A phenylalanine, ringed by leucines and isoleucines, marks this binding site on a deazaflavin-dependent nitroreductase from the Terrabacteria group. The site also takes in a helix rich in methionine, and the binder is a 76-residue minibinder. All structures and binding outcomes here are computed predictions, not assay measurements.

Target sequence: MKRKQLRPPDVRLIKTFYALGLGPLIGRLILLLTTTGRKSGLPRVTALQYEEVDGAIYVGSSKGTRADWFQNLLASPRVTVRVKSRQFSGMAQPVTDPVLIADFLELRLQRHPRMIGMMLKSEGLPAAPSRAELETYAGRLALAIIRP

Starting binder: SEEDARKERMIDEALAYIQSLERRAKRELNAVKAASGGGADDDVDRANILYRLELLSQQRRILEAARAYLRRRRAQ

This is the structural model for those sequences.
């Protein structure tokens, strides 16, 4: 049985939203992250869902540490974020601790219960999982915290 | 204005693209329903497609609102 992976936001479509001046609307959910390609040295733009807490930007990887954007920020932790009406350079802190990632998932559930409940169900979890179920799932994920 | 006309064309193109993605996702959903054995993997497959449709719907609604705004400005 083939398991379907979560599809990331279409970067070309999200770039179009930002080019139209619709960053304040689409940017409530999706930012553009620019990392330095670890092999090419060239900028790589990824569209990511995020949360903001006390000025820090939290982005999660459904592929865990294997996502190219995550590997890129491990090699070059200074990244650029375009979110809403802002663009800034920041330092990315990688996080693989399932406890901290589960805290992030609970925050996402609190802020977007319907959408995140659907996302969790698409990964084989109940829409309202126990904390233990979240920590187990979080073990497959990675998180980056980006501070200006 | 010229810029408003250009923005409306960009919106129309993005909406058409979103519609094509929605049609593909709906075809996938119908295929899962038609082939369903009722197992847990079929529930996960349906949830994946429904999540994609939800994200596309949010994006479509933003573009539709922007288009309505531009059309109202043109009528002034």
């Amino acid at each position: 049985m083939k398991r379907k992976q979560l599809r990331p936001p279409d970067v070309r479509l999200i770039k179009t939203f930002y080019a139209l001046g619709l960053g304040p609307l689409i940017g409530r959910l999706i930012l553009l992250l620019t990392t330095t390609g670890r092999k090419s040295g060239l900028p790589r733009v990824t569209a990511l869902q995020y949360e903001e807490v006390d000025g820090a930007i939290y982005v999660g990887s459904s592929k865990g540490t294997r996502a190219d954007w995550f590997q890129n920020l491990l090699a070059s932790p200074r990244v650029t974020v375009r979110v809403k009406s802002r663009q800034f350079s920041g330092m990315a802190q990688p996080v693989t601790d399932p406890v901290l990632i589960a805290d992030f998932l609970e925050l996402r559930l609190q802020r977007h219960p319907r959408m995140i409940g659907m996302m969790l169900k698409s990964e084989g979890l109940p829409a309202a999982p126990s904390r233990a179920e979240l920590e187990t799932y979080a073990g497959r994920l990675a998180l980056a915290i980006i501070r200006p | 204005s010229e810029e408003d006309a250009r923005k409306e064309r960009m919106i129309d193109e993005a909406l058409a693209y979103i519609q094509s993605l929605e049609r593909r996702a709906k075809r996938e959903l119908n295929a899962v329903k038609a082939a369903s054995g009722g197992g847990a993997d079929d529930d996960v497959d349906r949830a994946n497609i429904l999540y994609r449709l939800e994200l596309l719907s949010q994006q479509r609604r933003i573009l539709e609102a922007a288009r309505a705004y531009l059309r109202r400005r043109r009528a002034q």

At the start, the binder's first helix meets target Asp10, Leu13 and Leu20. Its second helix runs past target Met115, Met118 and Met119 to that phenylalanine, Phe17. Every replacement is made in the binder, and each variant is built on and compared with the working design, the best so far.

Can the variant with Leu50 to Glu and Gln59 to Tyr out-bind the starting design?

Result: Yes, it is predicted to. On the second helix, Gln59 touched only target Phe17, whereas tyrosine also reaches Leu13, Ile14, Ile26 and Ile30. Position 50 grazes target Met118 either way, so an aromatic ring filling a hydrophobic patch is the likelier explanation. Both replacements enter the working design.

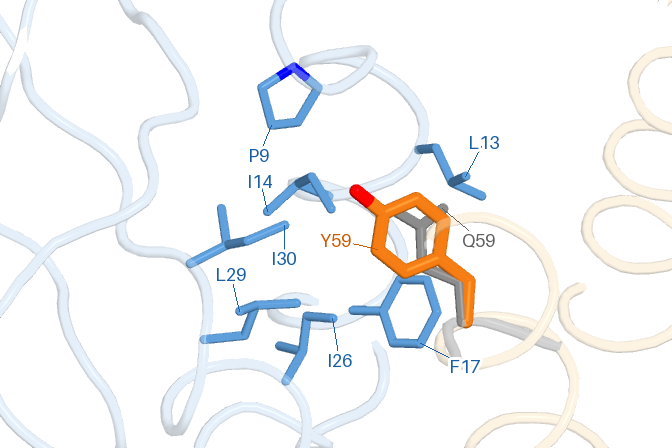
Gln59 to Tyr, with the old side chain gray, the new one orange, and target residues including Leu13, Phe17 and Ile26 blue. These views use one predicted model apiece and draw its polar contacts as dashes; some don't hold up in repeat predictions, and the text doesn't count them.

Is the variant with Val44 to Asp and Tyr59 to Met predicted to be the better binder?

Result: No, predicted worse. Methionine keeps target Leu13 and Phe17 but loses Ile14, Ile26 and Ile30. Asp44, like valine, only skims the target around Ser122. The flexible methionine probably fills the patch less well than the ring, and neither replacement is kept.

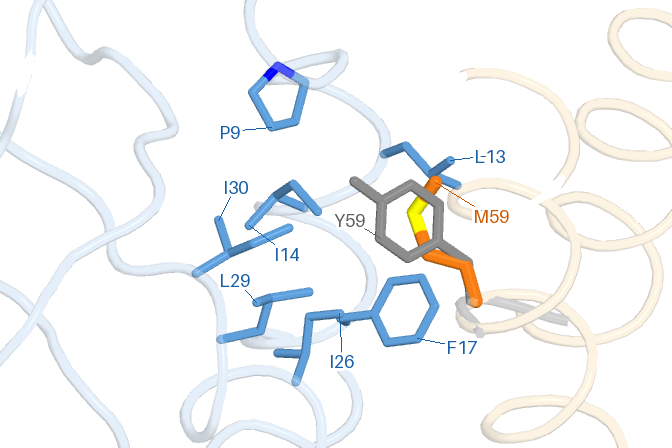
Tyr59 to Met among target Leu13, Ile14, Phe17, Ile26 and Ile30.

How do Leu55 to Val and Ile62 to Lys change affinity for the target?

Result: They are predicted to lower it sharply. Leu55 lay against target Met115, and Ile62 against target Phe17, Leu25 and Ile26. The variant cannot be placed reliably, so its contacts are unknown. Burying a charge among nonpolar residues is a plausible cost, as is valine's weaker tendency to form helix. The working design stands.

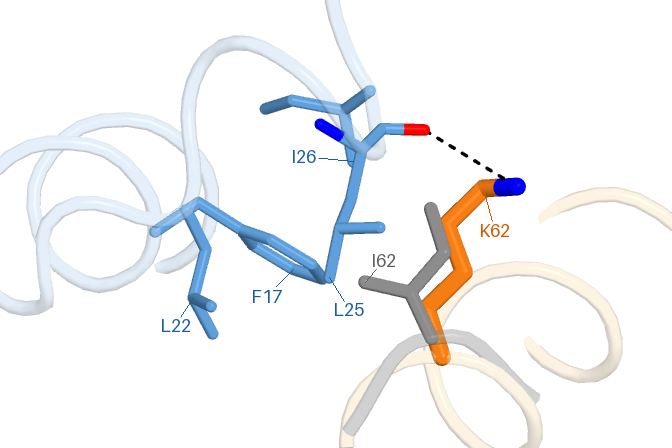
Ile62 to Lys with target Phe17, Leu22, Leu25 and Ile26.

Up, down, or flat: binding after Met10 to Asp and Leu63 to Gln?

Result: Far down, by prediction. Met10, on the first helix, covered target Leu20, and Leu63, on the second, covered target Phe17. No trustworthy bound arrangement emerges, perhaps because polar groups would have to shed water to meet these hydrophobic partners. Both replacements are dropped.

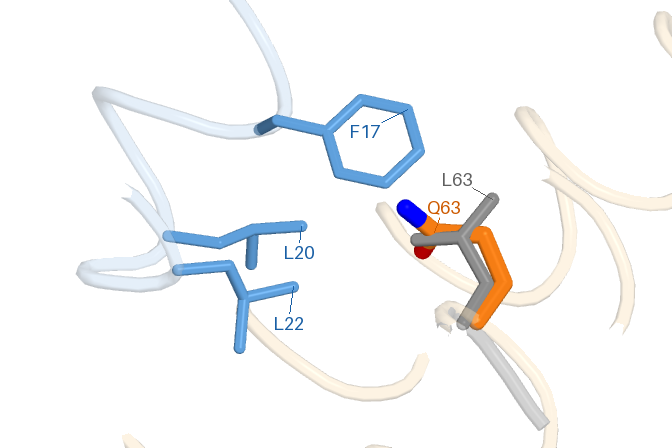
Leu63 to Gln, laid onto the earlier design's pose, with target Phe17, Leu20 and Leu22.

For Ala14 to Met with Glu54 to Lys, in which direction does binding move, if any?

Result: Steeply downward in the prediction. Ala14 just brushed target Leu13, while methionine presses on Arg12, Leu13 and Thr16. Lys54 gives up target Met118 and brings a positive charge near target Arg114. Binder Ala47 also loses target Lys121 and Ser122. Crowding and repulsion could each contribute, and the variant is set aside.

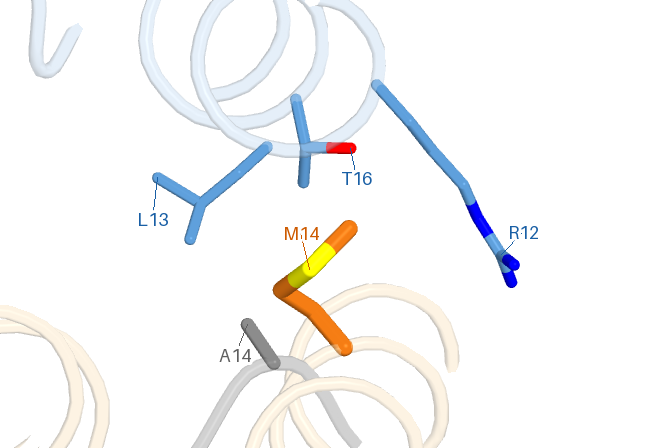
Ala14 to Met beside target Arg12, Leu13 and Thr16.

Should Ile18 to Met with Glu54 to Leu be avoided?

Result: Yes, predicted binding drops greatly. Position 18, on the first helix, keeps target Leu13. Position 54 extends from target Met118 to Arg114 and Met115, while binder Tyr59 loses target Ile14. These contacts do not explain so large a fall. Neither replacement stays.

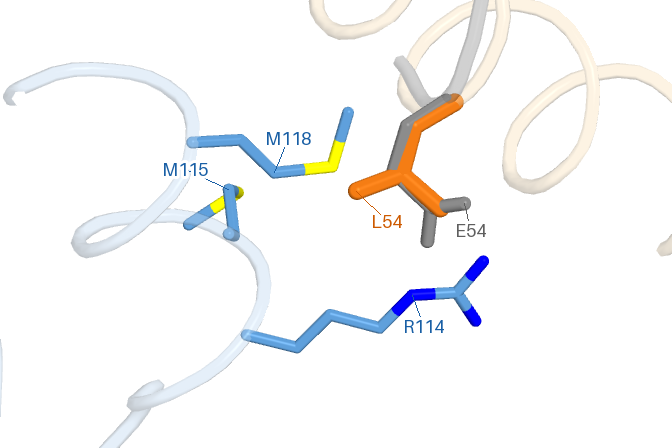
Glu54 to Leu beside target Arg114, Met115 and Met118.

Can the variant with Ala47 to Lys and Ala66 to Pro out-bind the working design?

Result: No, it is predicted to fall short. Position 47 still meets target Lys121 and Ser122, and position 66 still meets target Leu22. Proline, which cannot donate a backbone hydrogen bond, may disturb the second helix, and one lysine may repel the other. Both alanines remain.

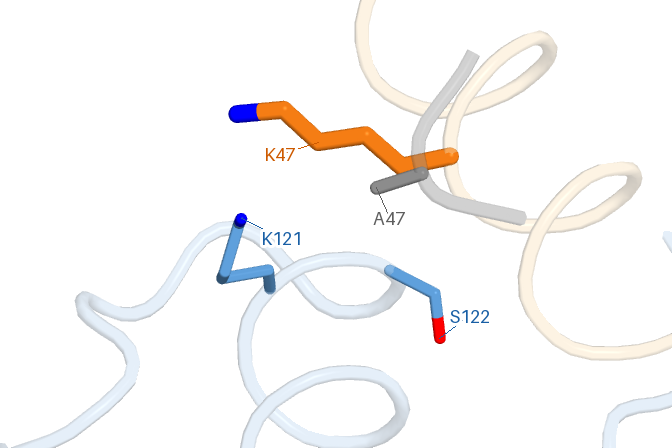
Ala47 to Lys next to target Lys121 and Ser122.

Is the variant with Ile18 to Val and Val44 to Ala predicted to be the better binder?

Result: Yes, predicted much better. Val44 only skimmed target Arg3, Lys121, Ser122 and Gly124, whereas alanine settles against Ser122. Val18 keeps target Leu13, which binder Tyr17 now reaches too. Smaller side chains may let the helices sit closer, though neither replacement can be credited alone. Both are carried forward.

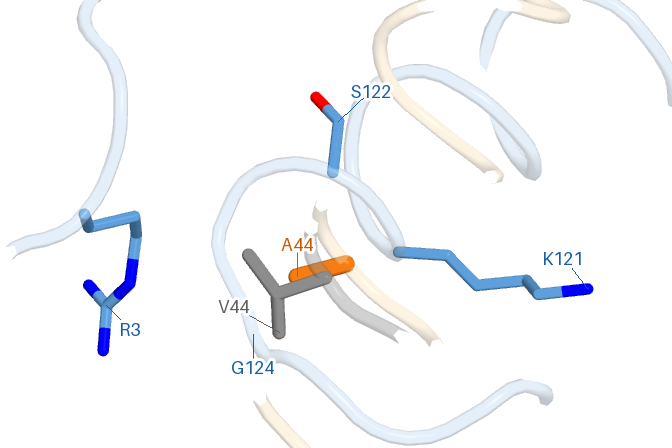
Val44 to Ala with target Arg3, Lys121, Ser122 and Gly124.

How do Glu54 to Met and Tyr59 to Glu change affinity for the target?

Result: They are expected to lower it greatly. Met54 trades a salt bridge with target Arg114 for packing along Arg114 and Met115, and keeps Met118. Glu59 retains only target Phe17. Losing the ring and putting a charge in its hydrophobic patch is the likelier cost. The pair is not kept.

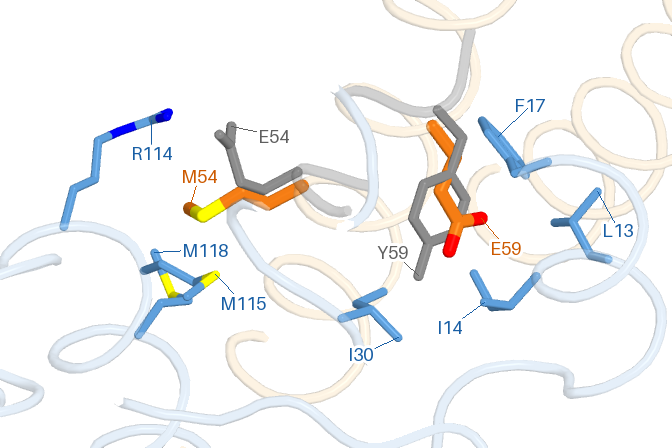
Tyr59 to Glu and Glu54 to Met with target Leu13, Phe17, Arg114 and Met118.

Up, down, or flat: binding after Ala65 to Arg and Ala66 to Gly?

Result: Flat, as modelled. Ala65 had no stable contact, and arginine now leans on target Leu25, while glycine loses most of Ala66's contact with target Leu22. The gain and loss may cancel, or both may matter little. The working design is unchanged.

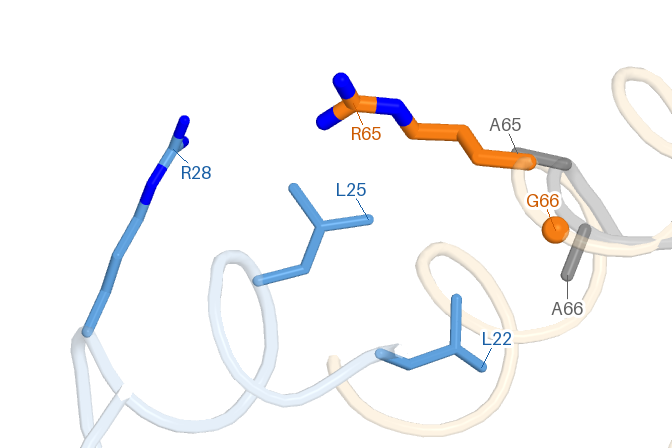
Ala65 to Arg and Ala66 to Gly near target Leu22, Leu25 and Arg28.

For Asp45 to Lys with Ala47 to Tyr, in which direction does binding move, if any?

Result: Downward: predicted binding deteriorates. Asp45 lightly touched target Lys4, and lysine finds no lasting partner. Tyr47 meets target Lys121 and Ser122, as alanine did. Reversing the charge near the target's basic N-terminal stretch may hurt, but the contacts settle little. Neither replacement is adopted.

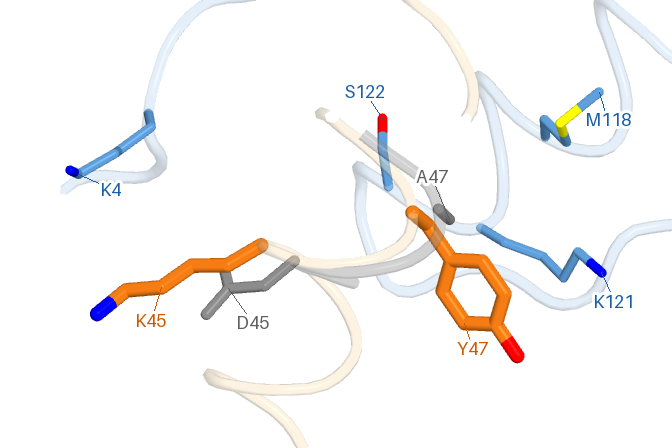
Asp45 to Lys and Ala47 to Tyr with target Lys4, Met118, Lys121 and Ser122.

Should Ala44 to Lys with Tyr59 to Leu be avoided?

Result: Yes, computed binding drops steeply. Lys44 keeps target Ser122 and adds Gly124. Leu59 holds target Phe17 and Ile26 but loses Leu13, Ile14 and Ile30. Hydrophobicity without the ring's reach seems insufficient, although the lysine may share the blame. The variant is discarded.

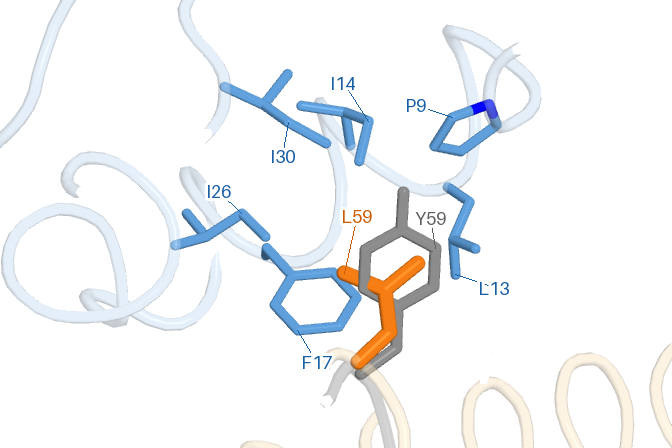
Tyr59 to Leu among target Leu13, Ile14, Phe17, Ile26 and Ile30.

Can the variant with Asp45 to Ala and Tyr59 to Gln out-bind the working design?

Result: No, its predicted binding is weaker. Position 45 swaps a faint contact with target Lys4 for one with target Met1. Restoring glutamine at 59 again leaves only target Phe17 in reach, which supports tyrosine as the source of the first variant's gain. Asp45 and Tyr59 stay.

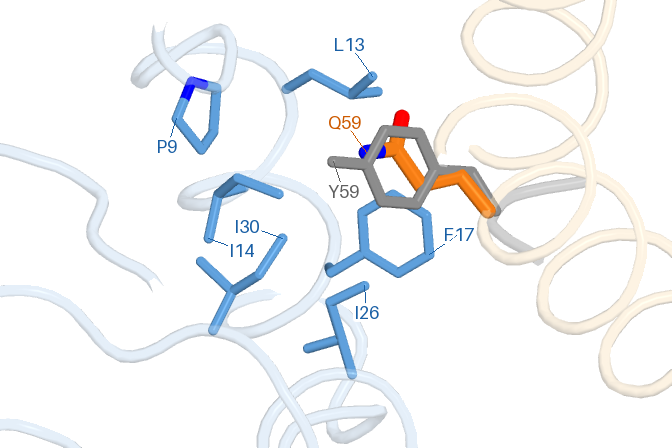
Tyr59 to Gln with target Leu13, Phe17 and Ile30.

Is the variant with Tyr17 to Leu and Gln58 to Ala predicted to be the better binder?

Result: No, predicted much worse. Leucine keeps target Leu13 but loses both packing and a hydrogen bond with target Asp10. Ala58 gives up light contact with target Leu29 and Met115. The missing hydrogen bond, which a leucine side chain cannot supply, is a plausible cause. Both replacements are left behind.

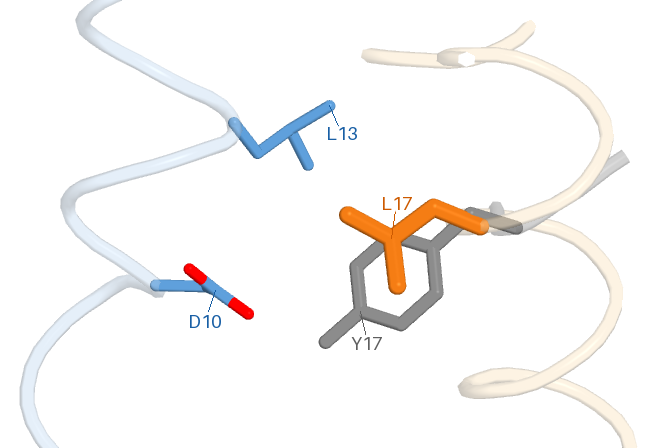
Tyr17 to Leu beside target Asp10 and Leu13.

How do Ala14 to Arg and Ala44 to Gly change affinity for the target?

Result: They lower predicted affinity by a wide margin. Arg14 rests on target Leu13 and Thr16, which alanine only brushed, and hydrogen-bonds to Thr16. Yet binder Ile11 loses target Leu20 and binder Tyr17 loses target Leu13, as if the first helix were pushed away. Gly44 nearly loses target Ser122. The alanines are retained.

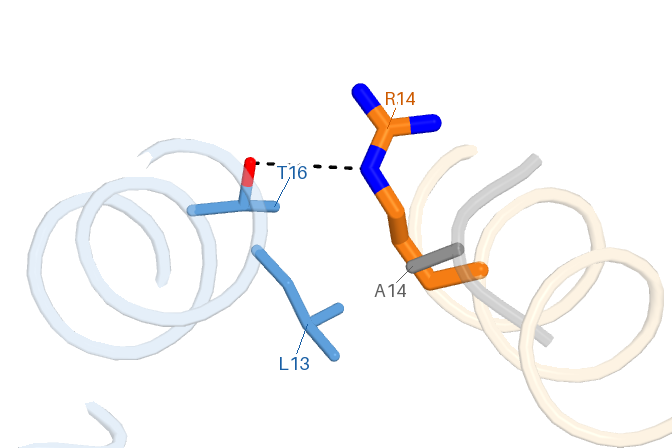
Ala14 to Arg beside target Leu13 and Thr16.

Up, down, or flat: binding after Ala14 to Glu and Glu50 to Asp?

Result: Far down, as computed. Glu14 gains packing on target Leu13, but binder Ile11 and Tyr17 lose the same contacts as with arginine. Position 50 still grazes target Met118. Neutral, positive and negative replacements at 14 have all accompanied large losses, which suggests that size is the problem. The working design holds.

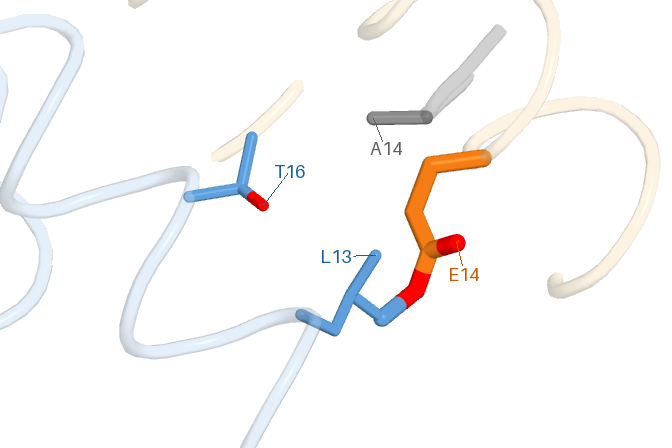
Ala14 to Glu beside target Leu13 and Thr16.

For Glu54 to Met with Gln58 to Phe, in which direction does binding move, if any?

Result: Upward: predicted binding improves. Gln58 hardly reached target Leu29 and Met115, whereas phenylalanine lies against Ile26 and Leu29. Met54 gives up the salt bridge but lines target Arg114, Met115 and Met118, and binder Ala47 and Glu50 now rest on that Met118 too. Wider hydrophobic coverage probably outweighs the lost charge pair. Both replacements are carried forward.

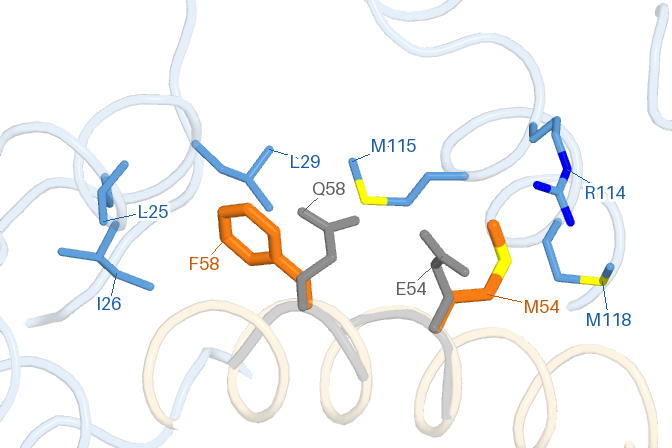
Glu54 to Met and Gln58 to Phe with target Ile26, Leu29, Arg114, Met115 and Met118.

Should Glu50 to Lys with Tyr59 to Ile be avoided?

Result: Yes, predicted binding drops. Lys50 keeps target Met118. Ile59 keeps target Leu13 and Phe17 but misses Ile14, Ile26 and Ile30, and binder Ile62 loses target Leu22. The shorter side chain probably leaves the patch underfilled. Neither replacement is kept.

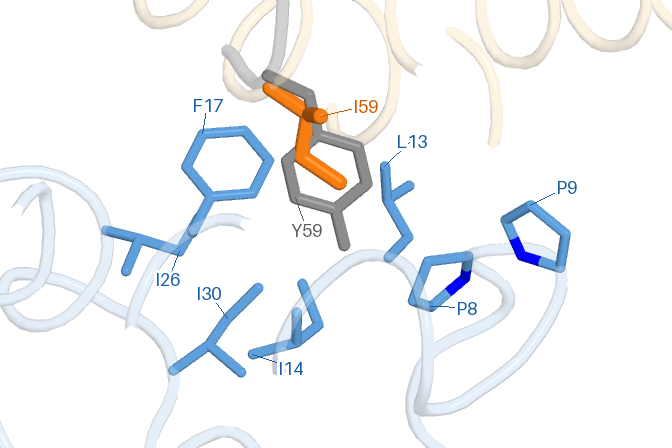
Tyr59 to Ile among target Leu13, Ile14, Phe17, Ile26 and Ile30.

Can the variant with Asp41 to Glu and Ala47 to Trp out-bind the working design?

Result: No, it is predicted to tie. Neither acid at 41 holds a target contact. Trp47 meets target Met118, Lys121 and Ser122, just as alanine did, while binder Glu50 loses that Met118. Bulk seems tolerated here without adding partners, and the working design stays.

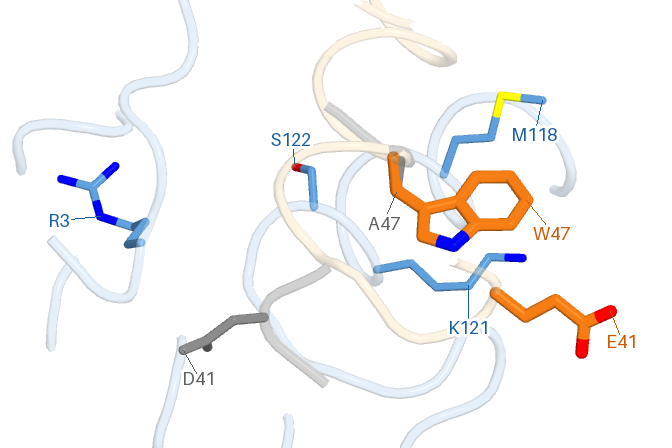
Asp41 to Glu and Ala47 to Trp with target Arg3, Met118, Lys121 and Ser122.

The best design overall carries Ile18 to Val, Val44 to Ala, Leu50 to Glu, Glu54 to Met, Gln58 to Phe and Gln59 to Tyr. It is predicted to bind far better than the start, with a confidently modelled interface.

Final binder: SEEDARKERMIDEALAYVQSLERRAKRELNAVKAASGGGADDDADRANIEYRLMLLSFYRRILEAARAYLRRRRAQ

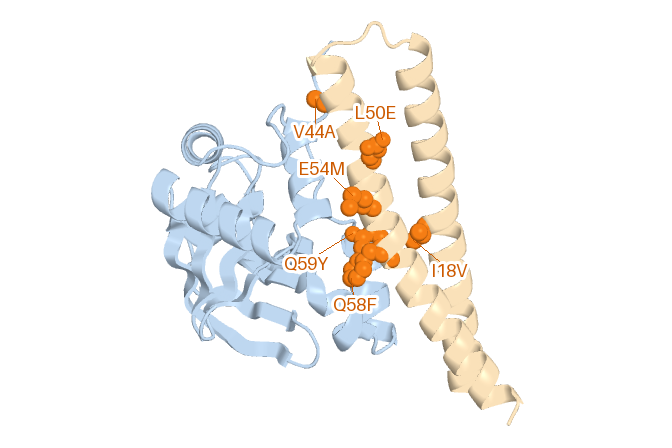
The final complex, with the target pale blue, the binder pale orange, and side chains that differ from the start as orange spheres.

The predictions favor a broad hydrophobic face on the binder's second helix. Tyr59 fills the patch around target Phe17, supported by binder Phe58, Ile62 and Leu63. Binder Tyr51 and Met54 cover the target's methionine-rich helix, and Tyr51 hydrogen-bonds to target Gln49. On the first helix, binder Met10 and Ile11 cover target Leu20, and Tyr17 hydrogen-bonds to target Asp10. Around these contacts, small side chains are favored: alanine at 14 and 44, and valine at 18.

The predictions argue against enlarging binder position 14, removing either tyrosine at 17 or 59, putting polar or charged groups at 10, 62 or 63, and placing lysine near the target's basic residues. Because the replacements came in pairs, each preference is an inference, best supported for the tyrosine at 59 and the alanine at 14.